The target was the Hypervirulence associated protein TUDOR domain-containing protein from Dikarya, possibly a single domain of it.

Target sequence: MPASDSKIEDKHGEPINVGDTVAMKSHGGRQYGEVVDLLTTKEQTDEVGAKNPPKVLYDTQTGHRVWHNPGALVHGTDPTK

Starting nanobody, numbered sequentially along the chain: EVQLVESGGGLVQAGDSLRLSCTASGRTDLINTAAWFRQAPGKEREFVSVIRLRDGSTDYADSVRGRFSISADSAKNTVYLQMNSLKPEDTAVYYCAVSLLSLSPRRLRESDLKHWGQGTQVTVSS

A model of the two together, with the target as the first chain:
């Protein structure tokens, strides 16, 4: 198993786990969805074209698979919280 | 650098069983998800089965559920597809693919798989 790190936390310091709903303010709206993986190694971030692990990989409400830094996310569907 | 080699394909009769193997080499320590896809002549490649290696959880296409079983032997860096009660509709080239992501089986998309074998032919005659 790739190294997993217990310090993957959202903007408010809450741990992020696979299956959580997370949100981020996107250009012109909100982007939220379910976490599908936590990318903790260079090899995993390379797999999706990201850099500088960790990244949170999630599926958005519109069906897109995206990644962002954990600290840019909040739990729930409302990124203003 | 992950390389995958499938084996075990062949010509069989309807109702027969066959076991495919997918042996990985290179940085096999990085593999977290393994899957089988298949492509029949003139058709798009379709999902068959997936296993998440961390917890052994699996998923299957509806067309094979109950007949096919995916498993892994980490000591041998090998993933298996046991195919029982084969039908002519199962005729296809079977591909093994892996991802370094540790995806829930239900969330797997073909585009998540960056490392593919060359395929092994399975032909089921009636």
């Amino acid at each position: 198993m790739p190294a997993s790190d217990s310090k993957i936390e959202d903007k408010h310091g809450e741990p992020i786990n696979v299956g959580d709903t997370v949100a981020m303010k996107s250009h012109g709206g909100r982007q939220y969805g379910e976490v599908v993986d936590l990318l903790t190694t260079k090899e995993q971030t390379d797999e999706v074209g990201a850099k500088n692990p960790p990244k949170v990989l999630y599926d958005t409400q519109t069906g897109h698979r995206v990644w962002h830094n954990p600290g840019a996310l909040v739990h729930g569907t409302d990124p203003t919280k | 650098e992950v390389q995958l080699v499938e084996s075990g394909g062949g010509l069989v009769q309807a109702g027969d069983s066959l076991r495919l193997s997918c042996t990985a080499s290179g940085r096999t320590d990085l593999i977290n998800t393994a899957a089988w896809f298949r492509q029949a002549p003139g058709k798009e490649r379709e999902f068959v089965s997936v296993i998440r290696l961390r917890d052994g959880s699996t998923d299957y296409a509806d067309s094979v559920r109950g007949r096919f079983s995916i498993s892994a032997d980490s000591a041998k860096n090998t993933v298996y597809l046991q195919m029982n009660s084969l039908k002519p509709e199962d005729t296809a080239v079977y591909y093994c693919a892996v991802s370094l992501l540790s995806l829930s089986p239900r969330r797997l998309r073909e585009s998540d798989l960056k490392h593919w074998g060359q395929g092994t032919q399975v032909t089921v005659s009636s």

All structures and binding outcomes described here were computed, and none was measured.

## Round 1: R107V

R107V was predicted to improve binding and became the parent for further swaps. In the binder's CDR3, Arg107 had packed against target strand residues Glu34, Val36 and Asp59, forming a salt bridge with Asp59 but lying near the like-charged target Arg65. Valine kept the Val36 contact and a backbone hydrogen bond to Arg65. Relief of repulsion may have outweighed the lost bridge.

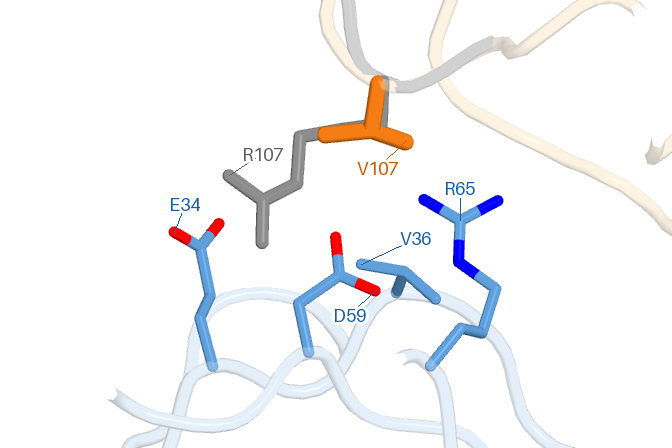
R107V is shown with the old side chain in gray, the new one in orange, and target Glu34, Val36, Asp59 and Arg65 in blue. These views use one predicted model apiece and draw its polar contacts as dashes; a bond that most other predictions lack is treated as absent in the text.

## Round 2: L30F/L100T/R109Y/K114I

With L30F/L100T/R109Y/K114I, the nanobody was predicted to bind much more weakly. Binder positions 30 (CDR1), 100 and 114 still touched the target helix at Glu43 or Glu47, but binder His115 lost its hydrogen bond to Glu47. Replacing Arg109 removed a salt bridge to target Asp59 and a hydrogen bond to the Gly63 backbone, a plausible cost that was not isolated.

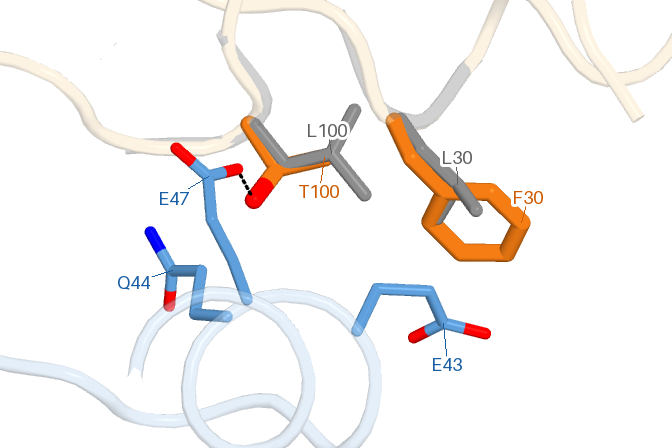
L100T and L30F are shown with target Glu43, Gln44 and Glu47.

## Round 3: L101I

L101I left predicted binding about the same and was not kept. Like leucine, isoleucine lay against target Gln44, Glu47 and Val48, and it also reached Asp37. Binder Arg27 gained a salt bridge to target Glu43, while binder Leu103 and Val107 lost contact with target Val36. These changes may have offset one another.

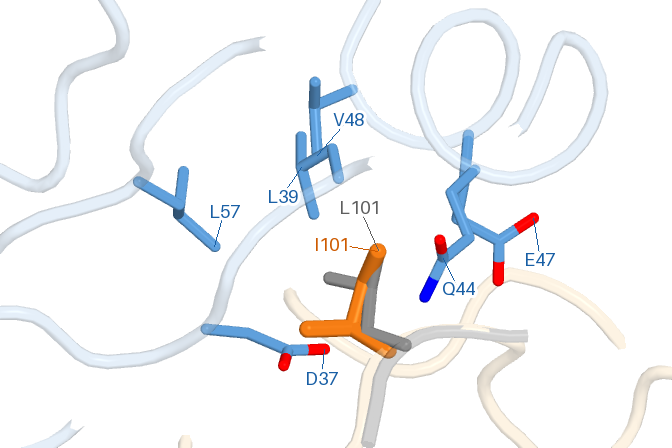
L101I is shown with target Asp37, Gln44, Glu47 and Val48.

## Round 4: L30P/L101Q/R109G/H115I

L30P/L101Q/R109G/H115I was predicted to impair binding severely. No reliable binding arrangement emerged, so the new contacts were unknown. The swaps removed leucines that had rested on the target helix, along with the polar links from binder Arg109 to target Asp59 and binder His115 to target Glu47.

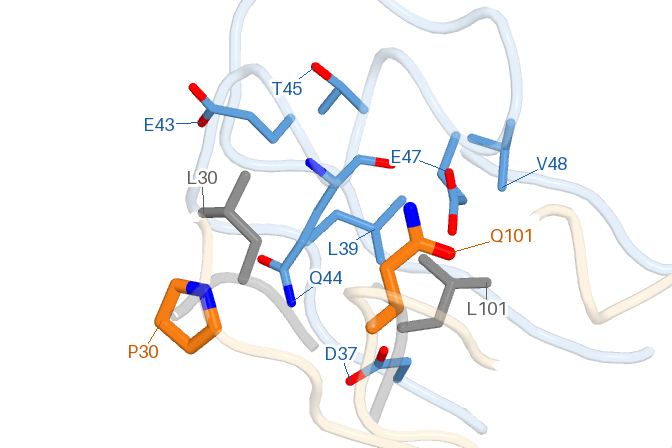
L101Q and L30P are shown near target Glu43, Gln44, Glu47 and Val48, with the variant laid onto the parent's pose.

## Round 5: S102N

The S102N variant was predicted to bind more tightly and became the parent. Both serine and asparagine hydrogen-bonded to target Asp37 through the binder's backbone, and neighbouring Leu101 lost contact with target Gln44. The contacts did not explain the gain.

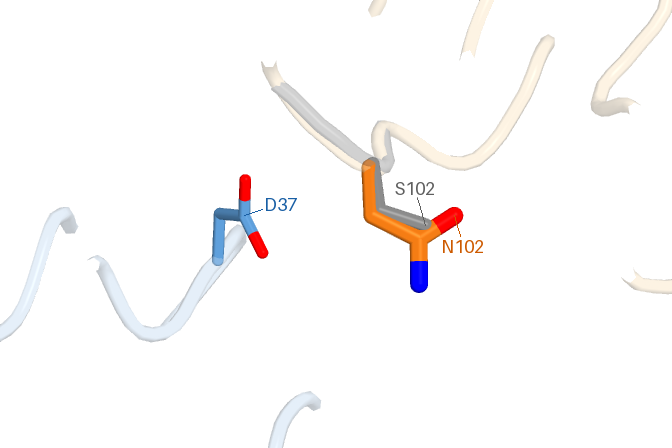
S102N is shown with target Asp37.

## Round 6: V107N

V107N made little difference to predicted binding, so valine stayed. Asparagine preserved both the packing on target Val36 and the backbone hydrogen bond to Arg65. This suggested that a compact, uncharged side chain mattered more here than hydrophobicity.

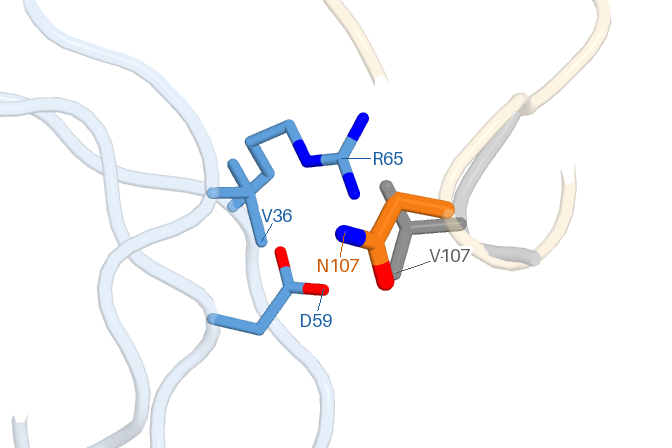
V107N is shown with target Val36, Asp59 and Arg65.

## Round 7: L101K/V107Q/R109E/D112Y

The combination L101K/V107Q/R109E/D112Y was predicted to bind far more weakly. The complex could not be modelled with confidence. In the parent, binder Arg109 and Asp112 had paired with target Asp59 and Arg65, respectively. Reversing one charge and removing the other probably hurt, as might placing lysine where leucine had met target Val48.

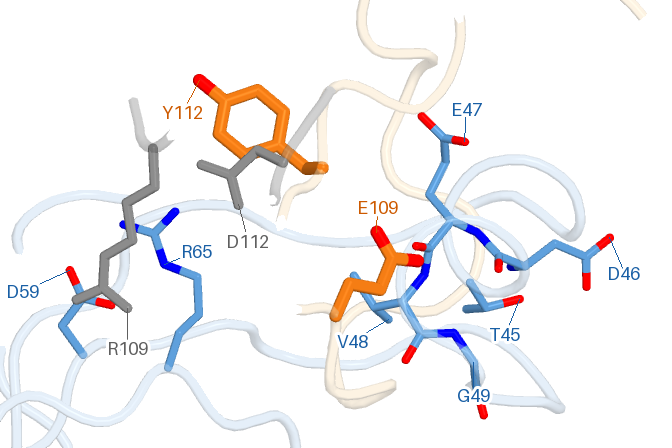
D112Y and R109E are shown near target Asp59 and Arg65, with the variant laid onto the parent's pose.

## Round 8: L100W/L103Y/V107I/R109F

L100W/L103Y/V107I/R109F was predicted to impair binding greatly. Its position on the target was uncertain. Large rings replaced binder Leu100, on the target helix, and Leu103, on target Val36, while phenylalanine could not reproduce Arg109's salt bridge. Crowding and lost charge pairing were both possible causes.

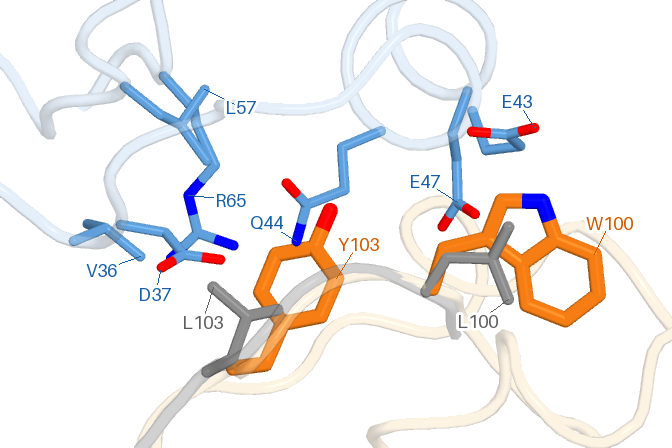
L100W and L103Y are shown with target Val36, Glu43, Gln44 and Glu47.

## Round 9: D112Y

On its own, D112Y was predicted to make the nanobody bind much more weakly. Tyrosine packed against target Val48, Leu57 and Arg65 but gave up aspartate's salt bridge to Arg65. Binder Leu100 also lost its backbone hydrogen bond to target Gln44, and Leu103 lost contact with target Val36. The added surface apparently could not compensate for the missing charge pair and disturbed loop contacts.

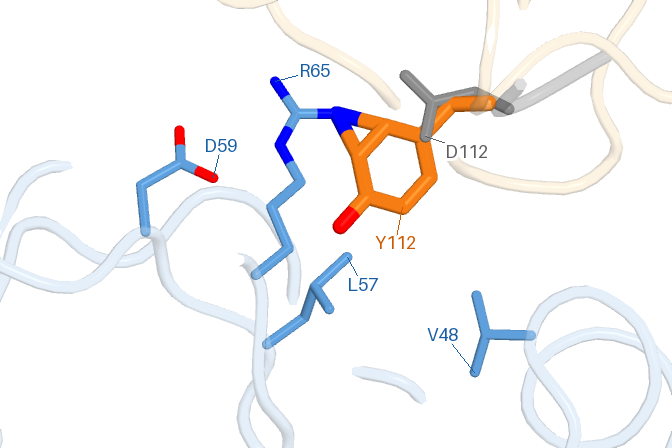
D112Y is shown with target Val48, Leu57 and Arg65.

## Round 10: N102D

Predicted binding was essentially unchanged by N102D, and asparagine was retained. The backbone hydrogen bond to target Asp37 persisted. A negative charge was tolerated despite this acidic partner, consistent with a contact made through the main chain.

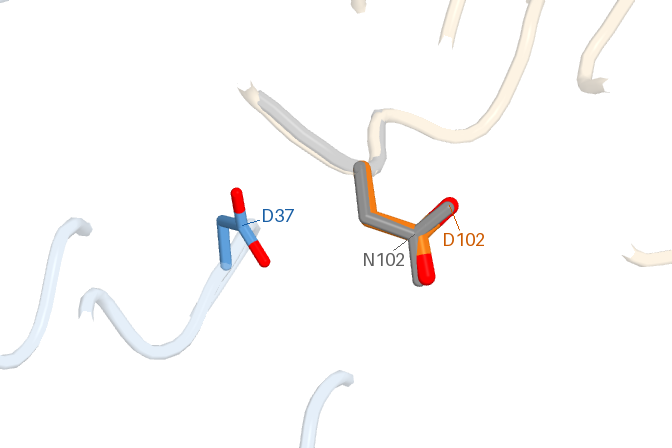
N102D is shown with target Asp37.

## Round 11: L101Q

L101Q was predicted to impair binding sharply. Leucine had packed against target Glu47 and Val48, whereas glutamine hydrogen-bonded to Glu47 and the Gln44 backbone. Polar groups must shed water to enter an interface, and these bonds seemed a poor exchange for nonpolar packing.

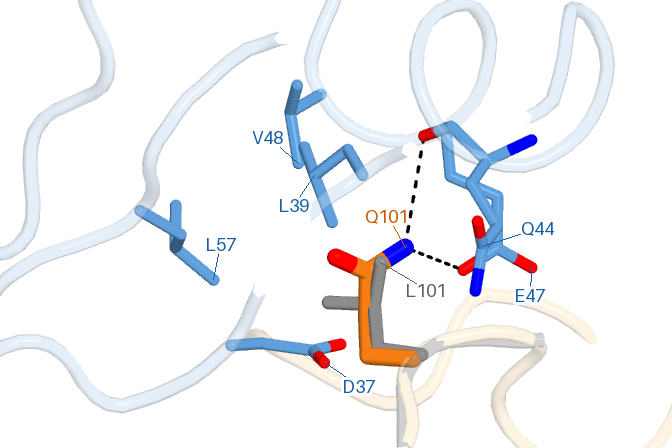
L101Q is shown with target Gln44, Glu47 and Val48.

## Round 12: L101Y

The nanobody carrying L101Y was predicted to bind far more weakly. Tyrosine touched target Leu39, Gln44, Glu47 and Leu57 but no longer Val48. Binder Leu100 lost its backbone hydrogen bond to target Glu47, and binder Arg106 its salt bridge to target Glu34. The ring may have been too bulky to let the loop settle.

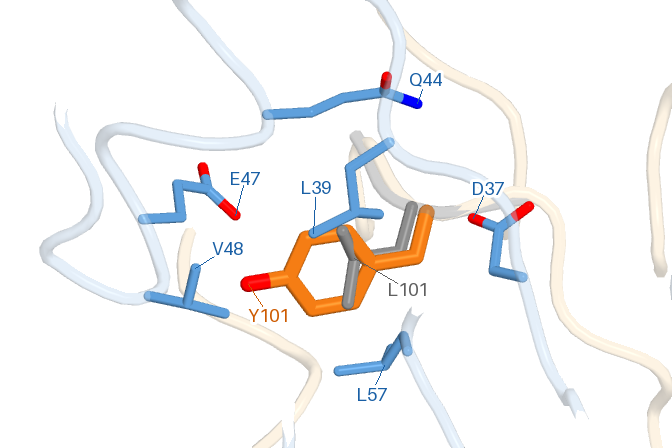
L101Y is shown with target Leu39, Gln44, Glu47, Val48 and Leu57.

## Round 13: R27K/L30A/L100F/S104L

R27K/L30A/L100F/S104L was predicted to improve binding, and the variant became the parent. In CDR1, Lys27 kept the salt bridge to target Glu43, and Ala30 still rested against that residue. In CDR3, Phe100 retained leucine's backbone hydrogen bonds and packing while also covering target Gln44. Leu104 grazed target Val18, where serine had made no lasting contact. Broader coverage of the helix may have helped, but no swap could be credited individually.

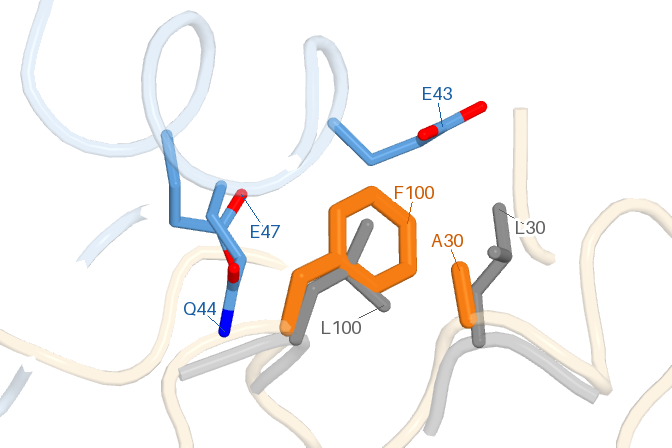
L100F and L30A are shown with target Glu43, Gln44 and Glu47.

## Round 14: L103Q

For L103Q, the prediction was that binding would be severely impaired. Leucine had packed on target Val36, while glutamine only brushed Val36, Asp37 and Arg65. Binder Leu101 lost contact with target Glu47, although binder Asp112 gained packing on target Arg65. The exposed valine appeared to need a nonpolar partner here.

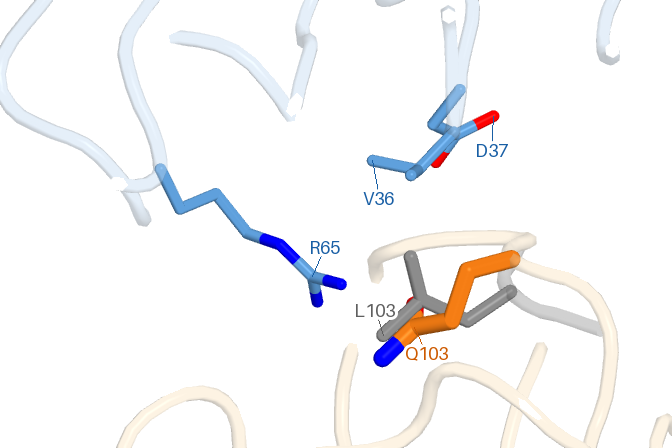
L103Q is shown with target Val36, Asp37 and Arg65.

## Round 15: N102R

N102R was predicted to bind more weakly than the parent. Arginine kept the backbone hydrogen bond to target Asp37, adding a salt bridge to it and a hydrogen bond to the target Leu38 backbone. Binder Leu101 also regained contact with target Gln44. These gains did not explain the outcome, though immobilizing a long, charged side chain may have been costly.

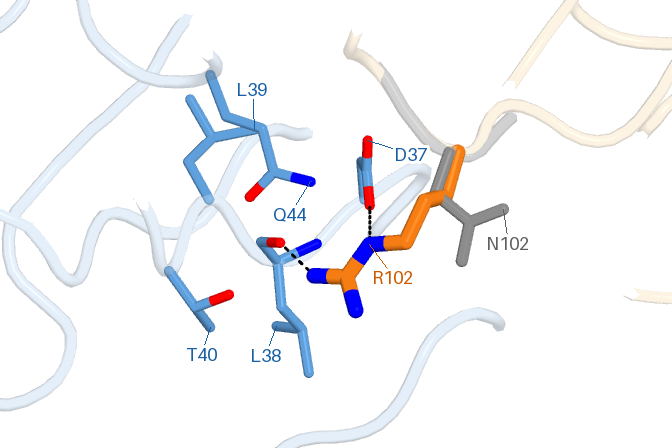
N102R is shown with target Asp37, Leu38 and Gln44.

## Round 16: S99Y/N102Y/D112Y/K114H

S99Y/N102Y/D112Y/K114H was predicted to impair binding heavily. No dependable model of the complex resulted. The swaps altered binder Ser99 and Lys114, both partners of target Glu47, and enlarged the residue bonded to target Asp37. They also included D112Y, which had been damaging alone and probably contributed.

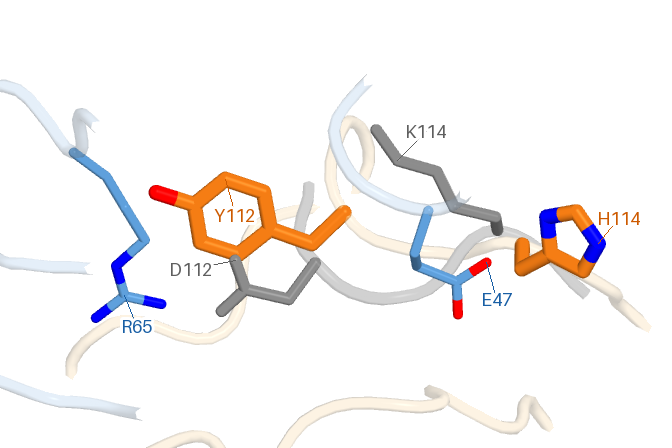
D112Y and K114H are shown near target Glu47 and Arg65, with the variant laid onto the parent's pose.

## Round 17: S99P/L101F/L103W/V107Y

After S99P/L101F/L103W/V107Y, the nanobody was predicted to bind much more weakly. Its placement was too uncertain to assign contacts. Proline removed the hydroxyl available to bond with target Glu47, and aromatic rings replaced the aliphatic side chains facing target Val48 and Val36. Together they may have distorted or crowded CDR3.

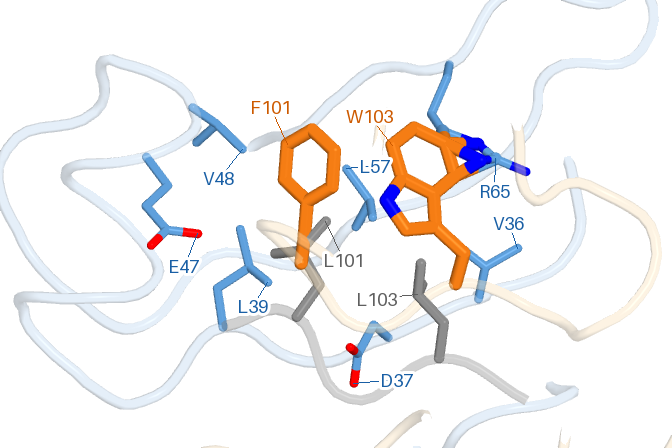
L101F and L103W are shown with target Val36, Glu47 and Val48.

## Round 18: F100L/L101A/N102H/V107I

F100L/L101A/N102H/V107I was predicted to impair binding substantially. The modelling did not settle on a trustworthy complex. Shrinking binder Phe100 and Leu101 would leave less surface against the target helix, but that effect could not be separated from the swaps facing target Asp37 and Val36.

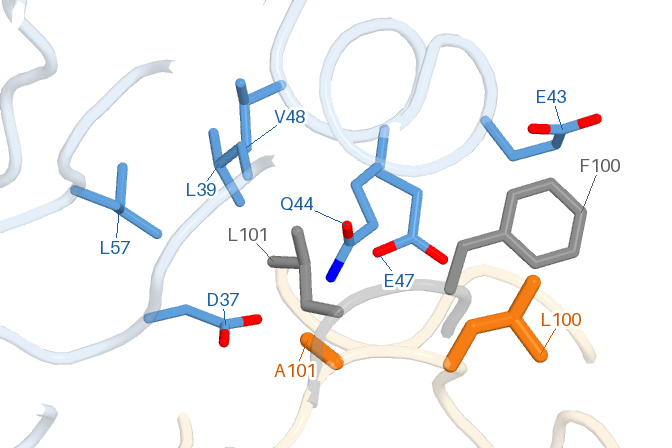
L101A and F100L are shown with target Glu43, Gln44, Glu47 and Val48.

## Final design and target preferences

The best design came from round 13 and carried R27K/L30A/L100F/S102N/S104L/R107V. It was predicted to bind far more tightly than the starting nanobody, with a confidently modelled interface.

Final sequence: EVQLVESGGGLVQAGDSLRLSCTASGKTDAINTAAWFRQAPGKEREFVSVIRLRDGSTDYADSVRGRFSISADSAKNTVYLQMNSLKPEDTAVYYCAVSFLNLLPRVLRESDLKHWGQGTQVTVSS

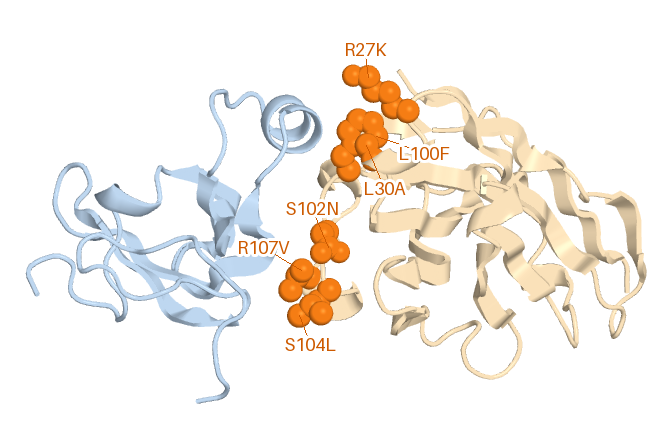
The final complex is shown with the target in pale blue, the binder in pale orange, and side chains differing from the start as orange spheres.

The predictions favored a CDR3 spanning the target's acidic helix and nearby strands, with leucine or isoleucine at binder position 101 against target Val48 and leucine at 103 against target Val36. Binder position 107 suited compact, uncharged valine or asparagine, and 102 suited asparagine or aspartate, with its backbone bonded to target Asp37.

Around this core, they favored keeping binder Asp112 paired with target Arg65. Binder Arg109 also appeared worth keeping opposite target Asp59, although it was only replaced alongside other swaps. On the helix, the best design placed Phe100 across target Glu43, Gln44 and Glu47, Lys27 against Glu43, and Ser99, Lys114 and His115 around Glu47, none of them tested alone.

The predictions argued against glutamine at binder positions 101 and 103, tyrosine at 101 and 112, and arginine at 102 and 107. Extra hydrogen bonds, salt bridges or aromatic surface did not reliably help, and preserving the close nonpolar fit and the charge pair with target Arg65 appeared to matter more.